Student: The target is YceD, the large ribosomal RNA subunit accumulation protein from Succinivibrionaceae, and the binder is a 64-residue minibinder.

Target sequence: MQKVKIPQKVDPRYTAAKRLDYVGIIPKEKLERLQGIVEEIVEDAEVRLTFGVDLQGITAIEGSVGTAVKCVCQRCGELFDLKLNSEIRYTPDLKKVEELGLEDLYDYVEVDEFGEVDLYQILEDELILSLPSSPRHEDADCPEGGKEWVAGEFIEPEKANPFAVLSKLKSK

Starting binder: VERILEFFRRIADRLPNRRKRRRLEEFVERFEEFLRDREGDDPEFRRMIRFAIRIVLAFLRRRR

Structure prediction before any mutation:
């Protein structure tokens, strides 16, 4: 309860004209789509958004969203912690951006019939898309096969001889 | 597997944001590459399939 929830929907043009900024959170329980992908969302998503109009008249939504999750390592099957962060630069002004040749600098965001943007949805999209294609531990933390000792489902693979390493450690 | 790739393509077509669409397409390319390099039912293959399905389901729940 130390941080304020950002609004779910805003009128980006009105908000930019008022120069309103948001620093706050999306409660982790609202991130239902991300929760369906990862094993646990560890913290509320932290959000910082700045609304403004640039000198060329482009309404811009700039900022960042981040959280921490626990994922299943795709190599070994163990849980590991993963930080997610994405920086954003959105605009509802698609035609203005196209006329000025700035399509590579802004991401288009569609407004609804009331002129509003669903911030929770677009920021959750950013978090989901910030996931690696194949989440894994660092190689140092995920030696080959990691959790291949599951009894009754697999024949244990015969790889390098791990006993040589254990013998060296134990001898001292 | 082909059905998962089909759903990814359909989801990408529905995304209005070019960057989000490109990032989803990059995931599909890496997933296809993984499939070319893997055979059978090893645990890593099954985990990747599950992860891909979860991503597809997350975007099917997206409202426009």

How does it sit?

Tutor: Every structure and outcome here is a computed prediction, with nothing measured experimentally. The binder engages through its second and third helices and neighboring loops. Its Phe51, Ile55 and Ala58 cover target Ile37, and its Phe59 rests against target Ile128 and Leu129. Around this hydrophobic center, binder Lys20, Arg23 and Arg54 form salt bridges with target Asp125, Glu126 and Glu39, respectively. Each step mutates the reference, meaning the best binder so far.

Student: With aspartate 41 to glutamate, glutamate 44 to alanine and arginine 63 to methionine, is binding predicted to be tighter or looser?

Tutor: Looser, so the reference stays. Binder Glu44 pairs with target Arg136, which alanine cannot do. Binder Arg63 uses its backbone to hydrogen-bond to target Gln121, and binder Asp41 has no lasting contact. The lost charge pair may matter, but the variant has no reliable placement and no mutation is isolated.

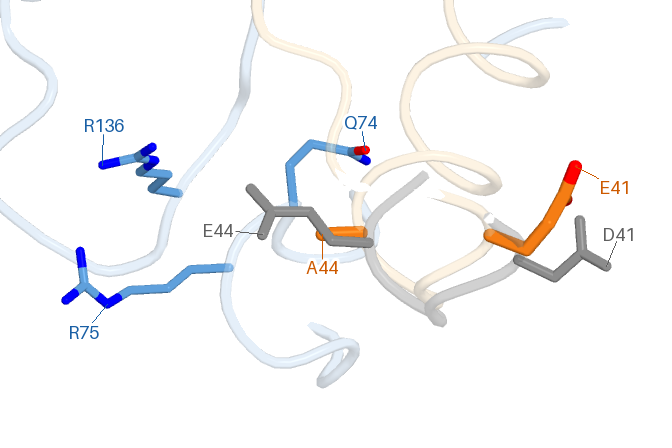
Glutamate 44 to alanine and aspartate 41 to glutamate near target Gln74, Arg75 and Arg136, with old side chains gray, new ones orange and target residues blue. Each close-up shows one of several predicted models, with close polar atoms joined by dashes; the discussion ignores those that don't recur across predictions.

Student: What do asparagine 17 to glycine, glutamate 29 to aspartate and phenylalanine 59 to methionine do to predicted affinity?

Tutor: They reduce it and are dropped. In the reference, Asn17 hydrogen-bonds to the backbone of target Tyr108, while binder Glu29 is unengaged. Flexible methionine may cover target Ile128 and Leu129 less well than a ring, though the variant's position is too uncertain to tell.

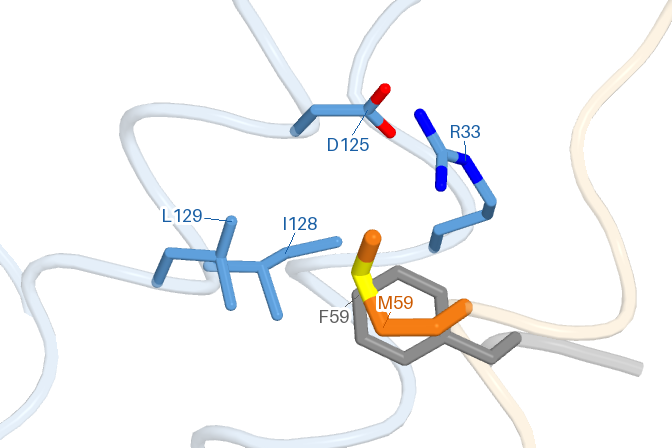
Phenylalanine 59 to methionine, with target Arg33, Asp125, Ile128 and Leu129.

Student: Do arginine 19 to lysine, glutamate 44 to tryptophan and arginine 64 to asparagine give a tighter or looser modelled binder?

Tutor: Looser, so none is kept. Lysine preserves the charge that binder Arg19 offers target Asp107, and binder Arg64 has no regular partner. Tryptophan, however, replaces the acid facing target Arg136 with a bulky neutral ring. That is a plausible cost, but no dependable arrangement emerges to confirm it.

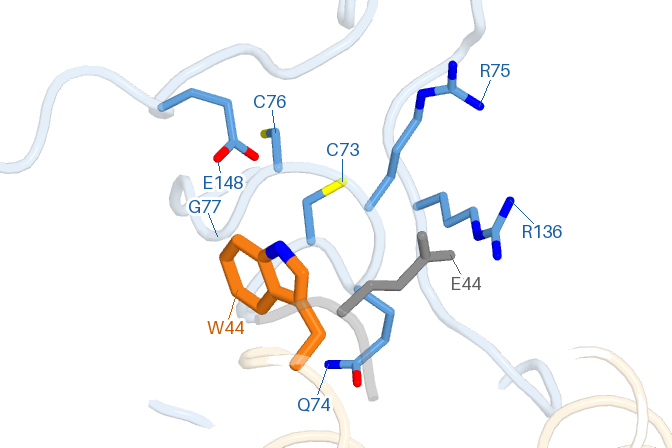
Glutamate 44 to tryptophan, overlaid on the earlier pose near target Gln74, Arg75 and Arg136.

Student: True or false: phenylalanine 59 to tyrosine boosts predicted affinity.

Tutor: False; it stays about level, and the reference stands. The binder shifts, and its new ring keeps target Leu129 while trading Ile128 for Asp125. Its backbone also hydrogen-bonds to target Arg33. This border between greasy and charged surface seems to accept either aromatic.

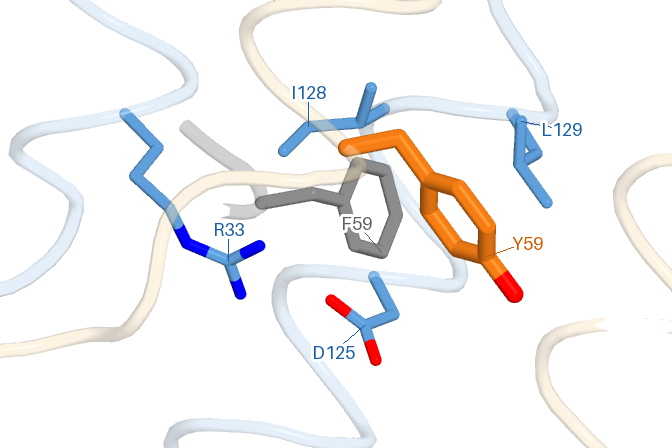
Phenylalanine 59 to tyrosine, with target Arg33, Asp125, Ile128 and Leu129.

Student: Is weaker binding predicted for phenylalanine 27 to glutamine, alanine 58 to valine and arginine 61 to lysine?

Tutor: Yes, weaker binding is predicted, and they are discarded. Glutamine removes the ring lying against target Ser133, valine could crowd target Arg33 and Ile37, and lysine may reach target Glu32 less well than arginine. With the variant's placement unresolved, these remain guesses.

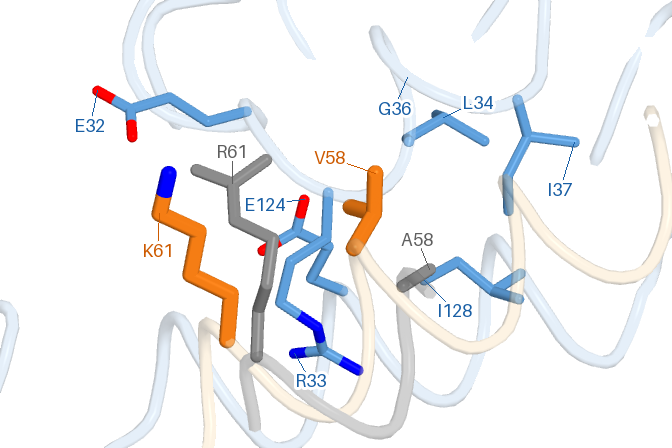
Alanine 58 to valine and arginine 61 to lysine, overlaid on the earlier pose near target Glu32, Arg33 and Ile37.

Student: Imagine changing only phenylalanine 34 to aspartate. How does computed affinity compare?

Tutor: It is predicted to be far higher, making this the new reference. The phenylalanine has no stable target contact, whereas aspartate hydrogen-bonds to target Ser133, whose hydroxyl suits a carboxylate. The binder also repositions: its Arg18 gains a salt bridge with target Glu98, and its Arg19 loses the one with target Asp107. The benefit may involve both the new bond and the new seating.

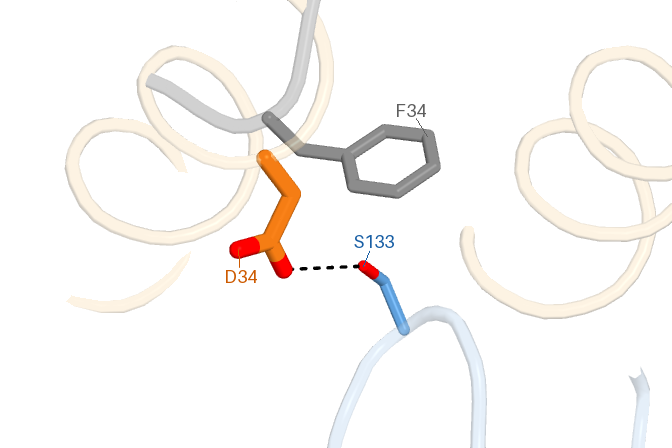
Phenylalanine 34 to aspartate beside target Ser133, with the old binder overlaid on the new pose.

Student: With arginine 10 to tyrosine, alanine 12 to isoleucine and phenylalanine 27 to tryptophan, is modelled binding tighter or looser?

Tutor: Tighter, and all three carry forward. Binder Phe27 now lies against target Leu129. Tryptophan keeps that contact, reaches target Ser133 and hydrogen-bonds to the backbone of target Leu131, as its ring NH allows. Binder positions 10 and 12 make no sustained contact before or after, so tryptophan is the likeliest contributor, though it is not tested alone.

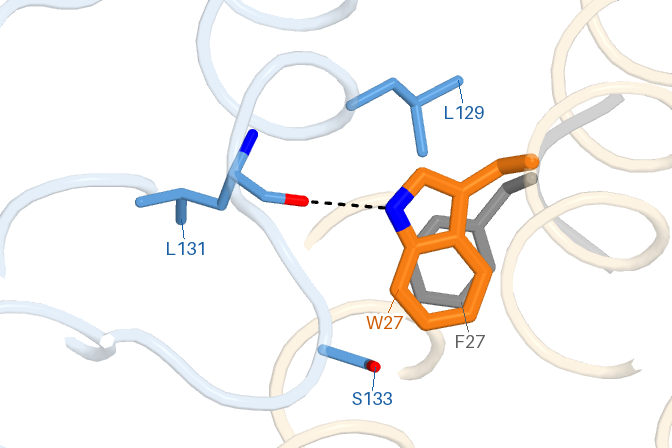
Phenylalanine 27 to tryptophan, with target Leu129, Leu131 and Ser133.

Student: What does isoleucine 53 to glycine do to predicted affinity?

Tutor: It reduces it, so the reference stays. Neither residue consistently touches the target. The binder shifts, its Arg18 leaving target Leu94 and Tyr108. Glycine can destabilize a helix, but the contacts offer no clear explanation.

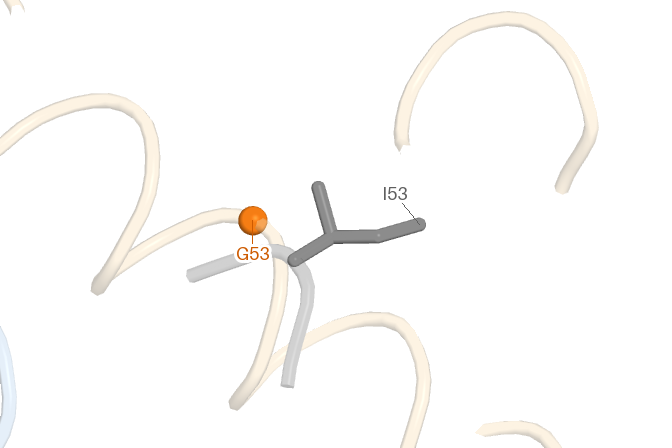
Isoleucine 53 to glycine, with no target residue close enough to show.

Student: Does arginine 3 to histidine give a tighter or looser modelled binder?

Tutor: Neither; it roughly matches the reference and is not kept. Both side chains, on the binder's first helix, lack a regular target partner, which may explain the indifference.

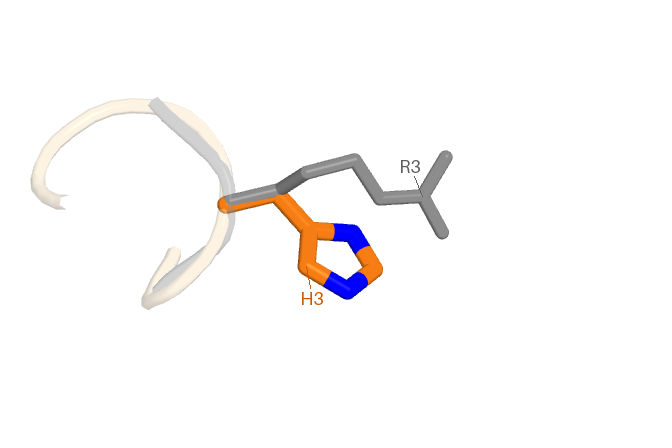
Arginine 3 to histidine, with the old binder overlaid on the new pose and no target residue nearby.

Student: True or false: arginine 50 to valine, isoleucine 55 to valine and leucine 60 to tyrosine boost predicted affinity.

Tutor: False; it goes down, and they are dropped. Only binder position 55 is engaged: isoleucine touches target Leu131, while valine, in a shifted pose, touches target Ile37 instead. The shorter side chain may fill this hydrophobic space less well, or two added valines may weaken the helix.

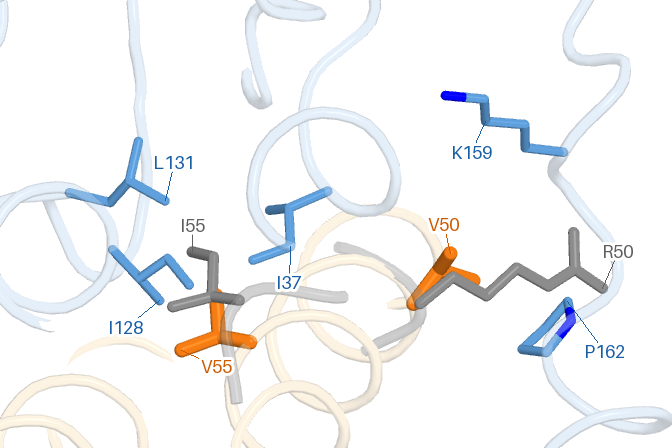
Isoleucine 55 and arginine 50 to valine near target Ile37, Leu131 and Pro162, with the old binder overlaid on the new pose.

Student: Is weaker binding predicted for arginine 3 to histidine, isoleucine 4 to valine and lysine 20 to leucine?

Tutor: No, comparable binding is predicted, and the reference stands. Binder Lys20 now sits near the like charge of target Arg33. Leucine removes that repulsion and leans against target Asp125, but cannot pair with its charge. Binder positions 3 and 4 remain unengaged. The pose moves, and gains and losses perhaps cancel.

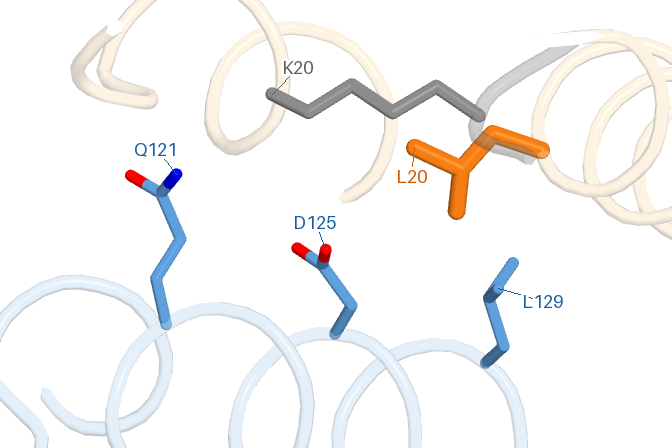
Lysine 20 to leucine, with target Gln121, Asp125 and Leu129.

Student: Imagine aspartate 34 to leucine, alanine 58 to arginine and phenylalanine 59 to glutamate. How does computed affinity compare?

Tutor: It is predicted to be far lower, so none is kept. Leucine cannot make the side-chain hydrogen bond to target Ser133. Arginine puts bulk and positive charge by target Ile37 and Arg33, and glutamate puts an acid where the ring meets target Asp125 and Leu129. Any could contribute, and no trustworthy pose is found.

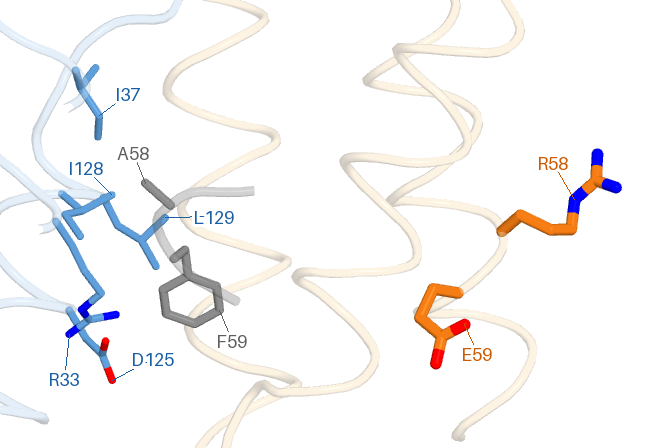
Alanine 58 to arginine and phenylalanine 59 to glutamate, overlaid on the earlier pose near target Arg33, Ile37, Asp125 and Leu129.

Student: With arginine 18 to methionine, phenylalanine 59 to glutamate and arginine 61 to glutamine, is predicted binding tighter or looser?

Tutor: Far looser; the reference stays. Methionine cannot keep the salt bridge to target Glu98, and glutamine shortens a side chain lying along target Arg33. The variant cannot be placed with certainty. Both large predicted losses share binder Glu59, which suggests, without proving, that an acid is unwelcome beside target Asp125 and Leu129.

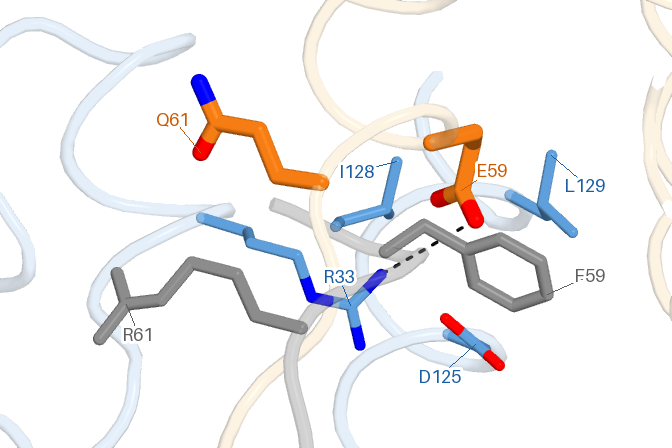
Phenylalanine 59 to glutamate and arginine 61 to glutamine, with target Arg33, Asp125, Ile128 and Leu129.

Student: What does arginine 30 to asparagine do to predicted affinity?

Tutor: It reduces it and is dropped. Binder Arg30 hydrogen-bonds to the backbone of target Leu129. Asparagine, probably too short for that, only grazes target Ser133, and the binder shifts.

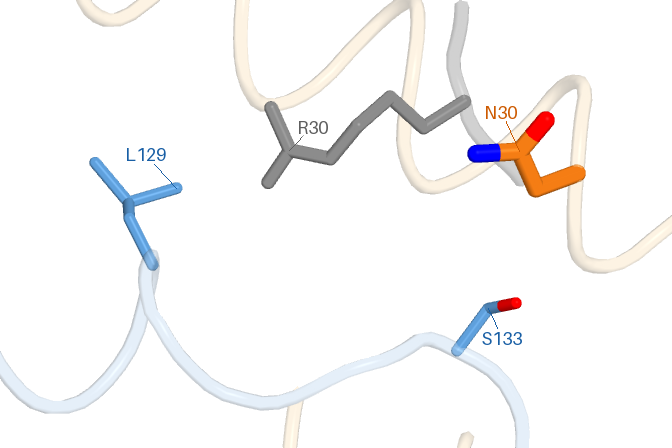
Arginine 30 to asparagine, with target Leu129 and Ser133.

Student: Does methionine 48 to glutamine give a tighter or looser modelled binder?

Tutor: Neither, so the reference stands. Both side chains lie against target Ser133 and Ser134. Glutamine adds a hydrogen bond to target Ser133, but the pose shifts and binder Asp34 loses its own bond to that serine. One partner may simply replace another.

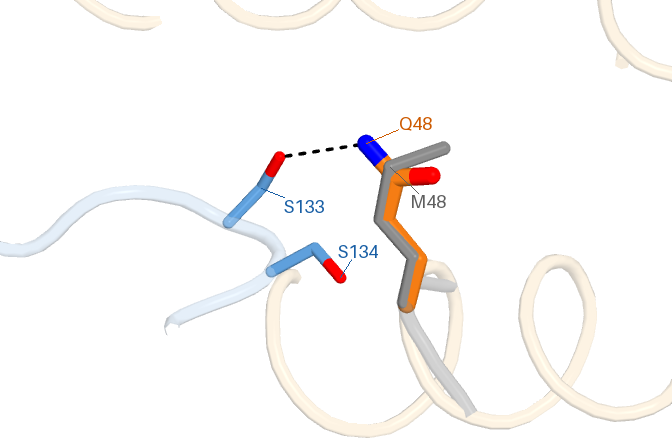
Methionine 48 to glutamine beside target Ser133 and Ser134, with the old binder overlaid on the new pose.

Student: True or false: arginine 3 to histidine, asparagine 17 to glycine and isoleucine 53 to glycine boost predicted affinity.

Tutor: True, it goes up, and all three are kept. The binder repositions, and its His3 hydrogen-bonds to target Lys170, where arginine has no partner. Binder Asn17 skims target Glu110, whereas glycine skims target Tyr108. Binder Gly53 comes just within reach of target Pro162 and Leu166. Alone, His3 is neutral and Gly53 unfavorable, and Gly17 appears in an earlier unfavorable set, so the gain seems to depend on context.

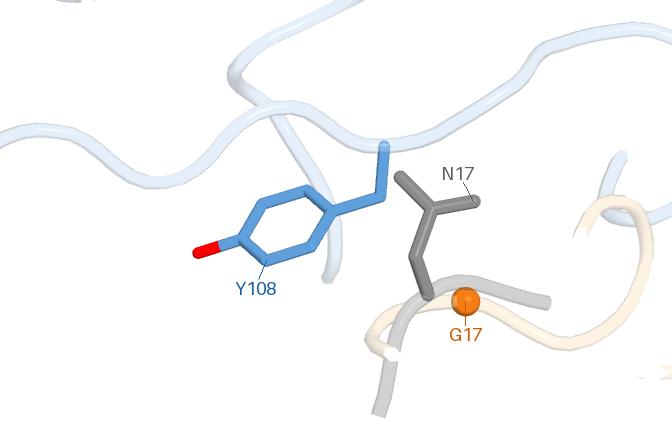
Asparagine 17 to glycine beside target Tyr108, with the old binder overlaid on the new pose.

Student: Which design is best overall?

Tutor: This last one, predicted to bind far better than the start, with a confidently modelled interface. It carries His3, Tyr10, Ile12, Gly17, Trp27, Asp34 and Gly53.

Final binder: VEHILEFFRYIIDRLPGRRKRRRLEEWVERFEEDLRDREGDDPEFRRMIRFAGRIVLAFLRRRR

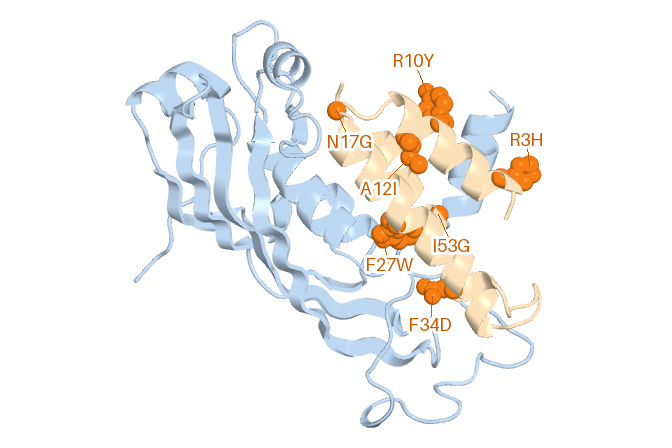
The final complex, with the target pale blue, the binder pale orange and side chains that differ from the start as orange spheres.

Student: What does this target want from a binder?

Tutor: The predictions favor a hydrophobic center: binder Phe51, Ile55 and a small Ala58 against target Ile37, with an aromatic at binder position 59 against target Leu129. In the final pose, binder Ile4, Phe7, Ile49 and Leu57 also cover the target helix bearing Phe163 and Leu166.

Along target Leu131 to Ser133, they favor hydrogen-bonding partners, most clearly binder Asp34 and probably Trp27. Around the rim, the modelled interface uses complementary charges: binder Arg19, Lys20, Arg23 and Arg54 meet target acids, although position 20 tolerates leucine, and binder Glu44 meets target Arg136.

They disfavor shortening binder Arg30 to asparagine or introducing Gly53 alone. With less certainty, because these mutations come in groups, they disfavor an acid at binder position 59, extra bulk at 58 and losing the negative charge at 44.